# Substitutions in a minibinder against a Streptomyces ESAT-6-like protein

The target was an ESAT-6-like protein from Streptomyces, possibly a single domain of it. The binding site ran along its helices and included a loop tryptophan, combining aliphatic and aromatic side chains with polar and basic ones.

Target sequence: MEITYSGVVEASNQVKTTANTIKEQLDSLNRRVEAVVATWDGETRRAFHDRHAGWQLKVDHMHQTLLKISTKLMEATDGYQANDLAQSRRFHG

Starting binder, a 64-residue minibinder with two helices: MSIKELIKLLKKVRVNIKELAKQQKEIIIEALDKAGSSKKTKSKIINLHDDVMSEVMESVEKLL

Computed backbone of the complex, before any changes:
């Protein structure tokens, strides 16, 4: 039983860790983009922000979706047979 | 400061995210195989991953 827990938990954690890494790289990129755009003036800056307005929402949606996939991995690996930690800390929204 | 430096950074991030997405997909596939998941379950999860990563990559491409 513990070996099966280890395999499932490891895969789920790796997906979460990679999702966080992707988000951090996109957040860092966004900060650098904003720093460059801040030196632009007038309508060019405004037009960029209009086109860029959905960036953070898309990054957040990607991050949430990847975390959901991590949860689905545990469900696909046999639901509750491999994991009987009946914990209230289960993700509940 | 330089637009050329920004474009170079965007291209580097694009490559990095693409590589990370590929690695993550392989981790997901391997885990689902070890769990004995059905073809339908594997396809649904892989499609969800691919769809959201395509969406992010398009947003990066728009900045180039």

All structures were modelled, and every effect on binding was a computational judgment of the predicted interface rather than a measurement. Each design was made from, and compared with, the best design so far, called the template. Substitutions always refer to the binder.

## 1. I28T

I28T was predicted to destabilize the complex and was discarded. In helix 1, I28 had rested against target I69 and L73, whereas the threonine variant could not be docked reliably. A smaller, polar side chain probably suited this aliphatic patch poorly.

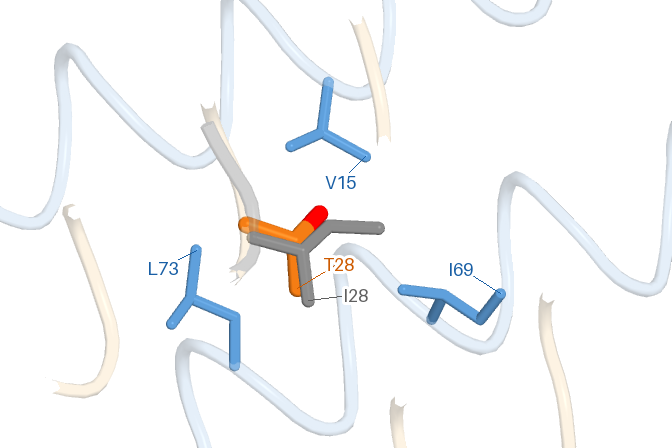
I28T near target V15, I69 and L73, with the old side chain gray, the new one orange and target residues blue. Each close-up shows one of several predicted models, with close polar atoms joined by dashes; the text counts only contacts that most of the models share.

## 2. I27Y+V56Y

I27Y+V56Y scored below the template and was dropped. I27 in helix 1 had contacted target Q14, and V56 in helix 2 had lain against target L26 and M62. The model could not place the variant with confidence. Aromatic bulk may have crowded the interface, but neither tyrosine was tested alone.

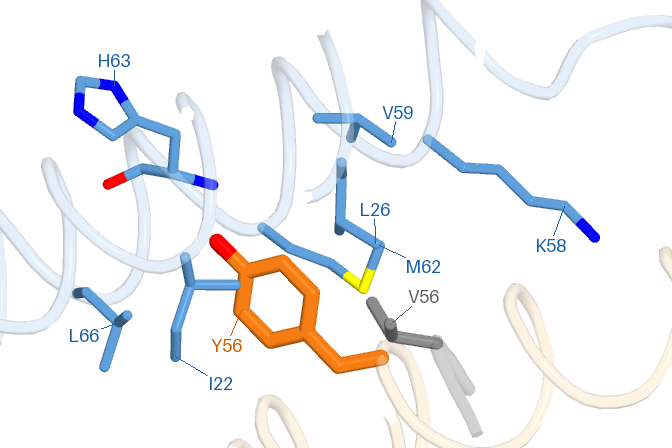
V56Y among target I22, L26, K58, V59, M62, H63 and L66.

## 3. L6Q

L6Q was predicted to bind worse, so the starting design remained the template. Early in helix 1, L6 had covered target V33 and V36; with glutamine, the binding pose became uncertain. The valine side chains offered an amide no hydrogen-bond partner, a plausible reason for the decline.

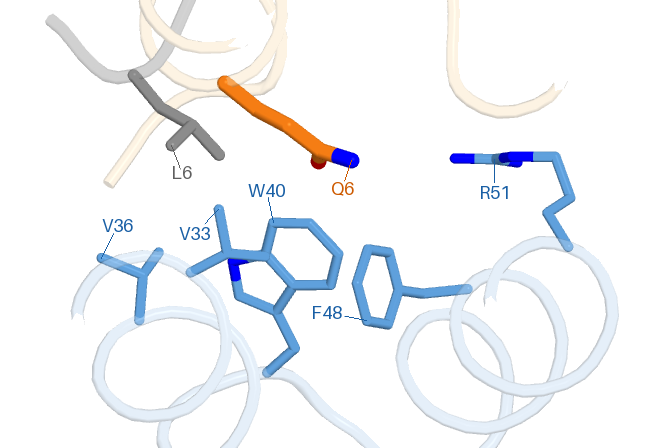
L6Q near target V33, V36, W40, F48 and R51.

## 4. Q24L

Q24L was predicted to stabilize the complex and became the template. In helix 1, Q24 had contacted target T18 and L66 and hydrogen-bonded to the backbone of target A19. Leucine gave up that bond, kept the packing and also reached target V15, while binder M53 lost contact with target I22. Hydrophobic burial here apparently outweighed the hydrogen bond.

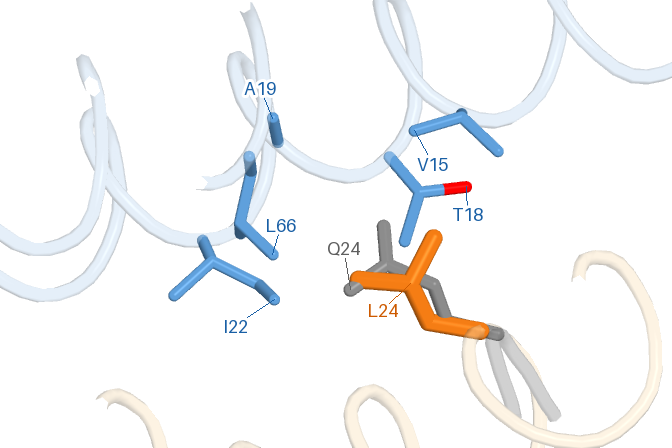
Q24L among target V15, T18, A19, I22 and L66.

## 5. V13T

V13T scored above the template and was carried forward. Both residues packed from helix 1 against target L29, and binder M53 regained its contact with target I22. Threonine preserved valine's branched shape while adding a hydroxyl, but the contacts did not clearly explain the gain.

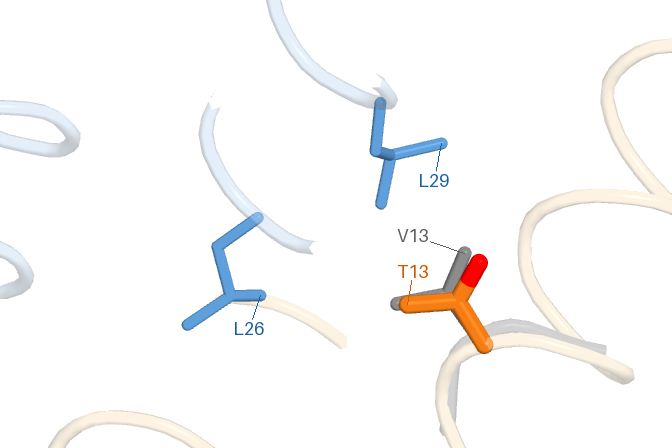
V13T beside target L26 and L29.

## 6. T41Y

T41Y was predicted to boost binding and was retained. T41 in helix 2 had made no consistent contact with the target, and tyrosine only grazed target K72. An aromatic ring can lie along a lysine's aliphatic stem, although so marginal a contact left the cause uncertain.

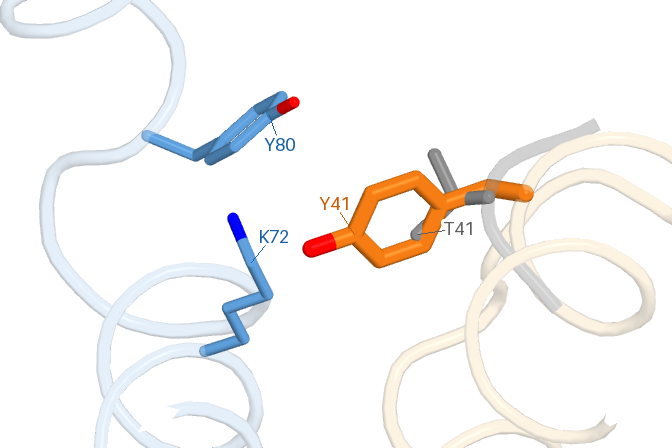
T41Y near target K72 and Y80.

## 7. I17L+L20E

I17L+L20E scored about level with the template, which stayed in place. In helix 1, I17 had contacted target I22, Q25 and L26, of which leucine kept only L26. Glutamate at position 20 preserved packing on target I22, lost target T18 and hydrogen-bonded to target Q25. Binder M53 also lost contact with target M62. The new polar interaction may have offset the reduced packing.

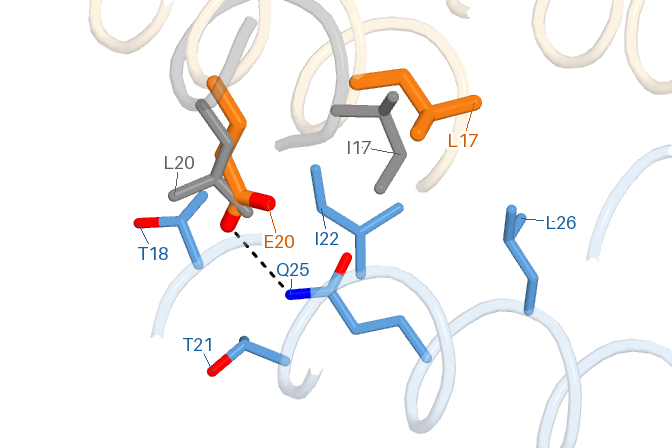
I17L+L20E beside target T18, T21, I22, Q25 and L26.

## 8. M1Q

M1Q left predicted binding essentially unchanged and was not adopted. The N-terminal methionine had rested on target R32 and V36, whereas glutamine found no lasting partner. Packing by this probably flexible terminus seemed to contribute little.

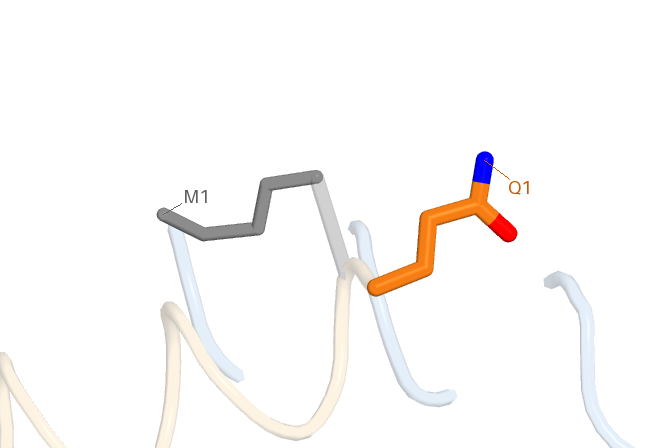
M1Q, with the old binder superimposed on the new pose and no target residue near enough to be drawn.

## 9. V52H

V52H was predicted to destabilize the complex severely and was rejected. V52, in the middle of helix 2, had fitted against target M62 and T65. No dependable pose emerged with histidine, whose ring was probably too large or too polar for that space.

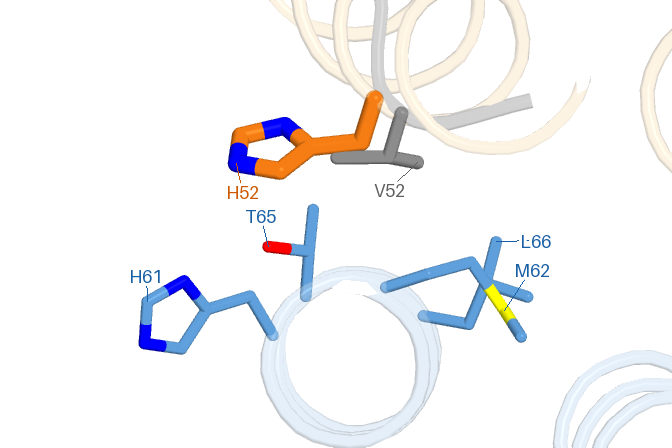
V52H facing target H61, M62, T65 and L66.

## 10. I45L+E55K

I45L+E55K, both in helix 2, scored far below the template and was set aside. I45 had contacted target I69 and K72, but leucine kept only K72. E55 had packed against target K58 and hydrogen-bonded to target H61, and lysine sustained neither interaction. Binder V56 also lost target L26. A new hydrogen bond from binder S59 to target K58 and packing of binder L63 on target R51 did not compensate. Poorer packing, repulsion from target K58 or both could have been responsible.

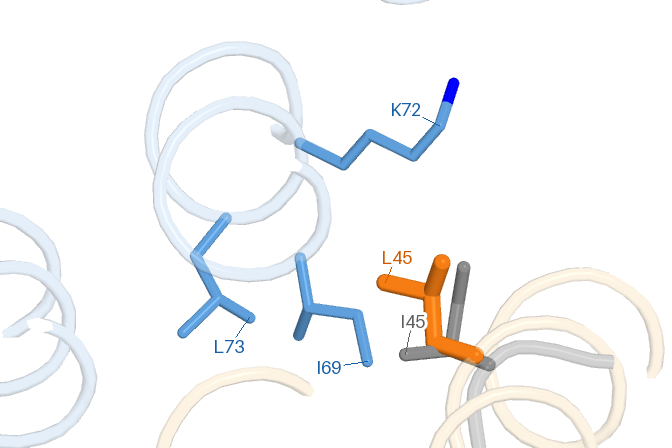
I45L beside target I69, K72 and L73.

## 11. L48M

L48M was predicted to bind better and became the template. In helix 2, L48 had only brushed target T65 and I69. Methionine settled against both and extended to target K68 and K72. Its longer, flexible chain probably followed this surface more closely, including the nonpolar stems of the lysines.

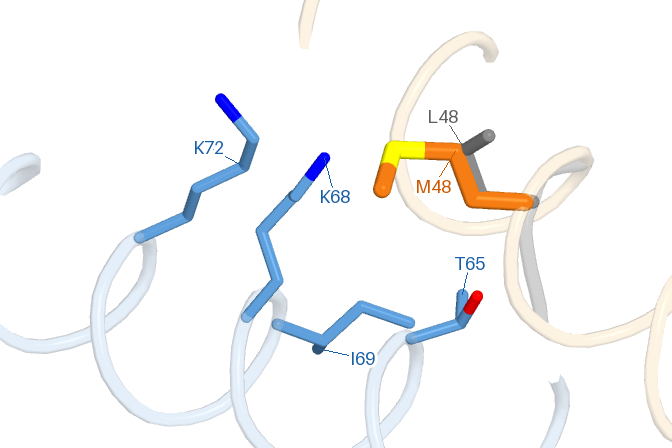
L48M against target T65, K68, I69 and K72.

## 12. I3E

I3E neither raised nor lowered predicted binding appreciably and was not kept. Near the start of helix 1, glutamate lay against target W40 as isoleucine had. Its methylene groups may have maintained the contact while the charge faced solvent.

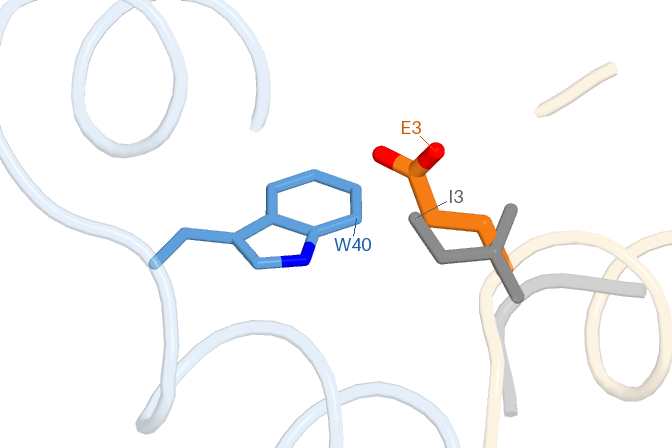
I3E beside target W40.

## 13. L9A+S59M

L9A+S59M scored on a par with the template and was not carried forward. In helix 1, alanine reduced the packing of L9 on target L29 and R32 to a light touch. In helix 2, methionine kept the contact of S59 with target W55 and added target L26 and K58. Binder L6 gained target R32, while binder I17 lost target Q25 and binder V60 lost target W55. Gains and losses may have cancelled.

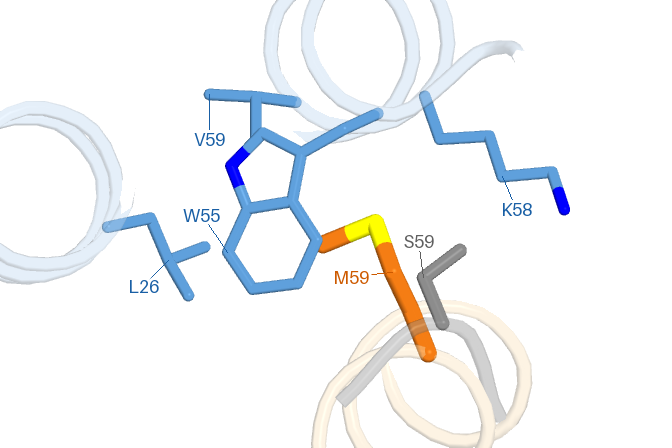
S59M near target L26, W55, K58 and V59.

## 14. L10I+I17V

L10I+I17V, both in helix 1, was predicted to stabilize the complex and was adopted. Isoleucine at position 10 made weaker contact with target L29 than leucine had, and V17 kept target I22 and L26 but released Q25. Binder N16 now hydrogen-bonded to target Q25, binder L6 reached target R32, and binder K62 hydrogen-bonded to the backbone of target R51. The smaller valine may have made room for the bond to Q25, but the effects of the two substitutions could not be separated.

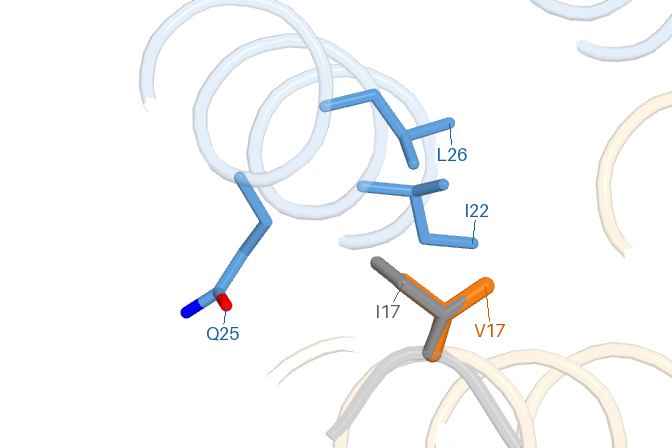
I17V beside target I22, Q25 and L26.

## 15. L6I

L6I was predicted to diminish binding and was discarded. Isoleucine kept the contacts of L6 with target R32 and V33 but missed V36. Binder M1 also lost target R32, and binder K62 lost its bond to the backbone of target R51. Together with L6Q, this suggested that the position needed leucine's shape as well as its hydrophobicity.

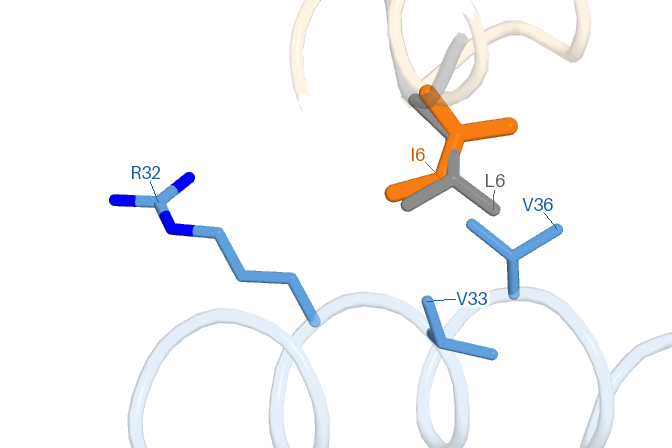
L6I facing target R32, V33 and V36.

## 16. E55I

E55I was predicted to bind about as well as the template and was not adopted. Glutamate and isoleucine both packed against target K58, and this template already lacked the earlier hydrogen bond to target H61. A negative charge therefore seemed dispensable here, although that did not establish which substitution had harmed I45L+E55K.

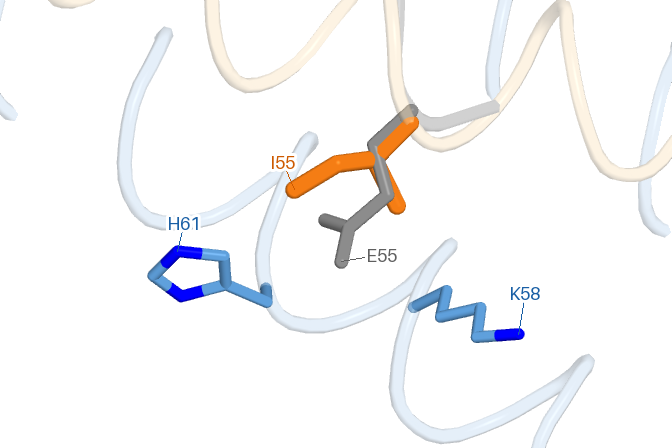
E55I near target K58 and H61.

## The best design and what the predictions favored

Design 14 was the best overall, carrying L10I+V13T+I17V+Q24L+T41Y+L48M. It was predicted to bind far better than the starting binder, with a confidently modelled interface.

Final sequence: MSIKELIKLIKKTRVNVKELAKQLKEIIIEALDKAGSSKKYKSKIINMHDDVMSEVMESVEKLL

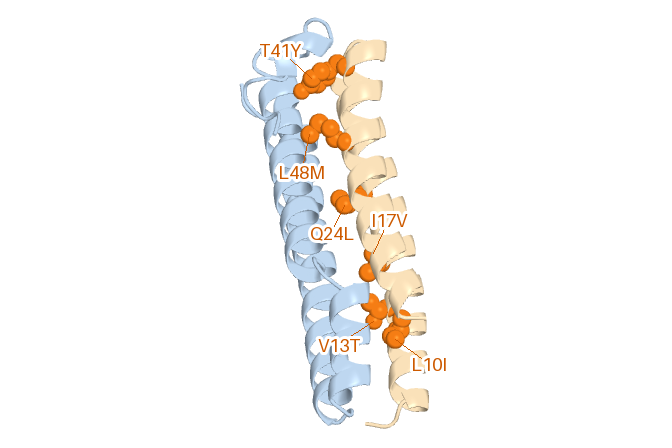
The final complex, with the target pale blue, the binder pale orange and side chains that differ from the start as orange spheres.

The predictions favored closely fitted nonpolar side chains along both binder helices. Helix 1 did best with leucine at position 6 against target V33 and V36, leucine at 24 against target V15, T18 and L66, and isoleucine at 28 against target I69. Helix 2 did best with flexible methionine at 48 across target T65, I69 and K72, and compact valine at 52 against target M62 and T65. Binder V17, I45 and V56 extended this packing, and binder L63, never varied, met target F48, H52 and W55.

Polar side chains fitted at binder positions 1 and 3 and near target Q25, where binder T13 and N16 lay in the final model. Tyrosine at 41 was favored for unclear reasons, and position 55 accepted glutamate or isoleucine. The predictions argued against glutamine or isoleucine at 6, threonine at 28, the pair I27Y+V56Y and, most strongly, histidine at 52 and the pair I45L+E55K.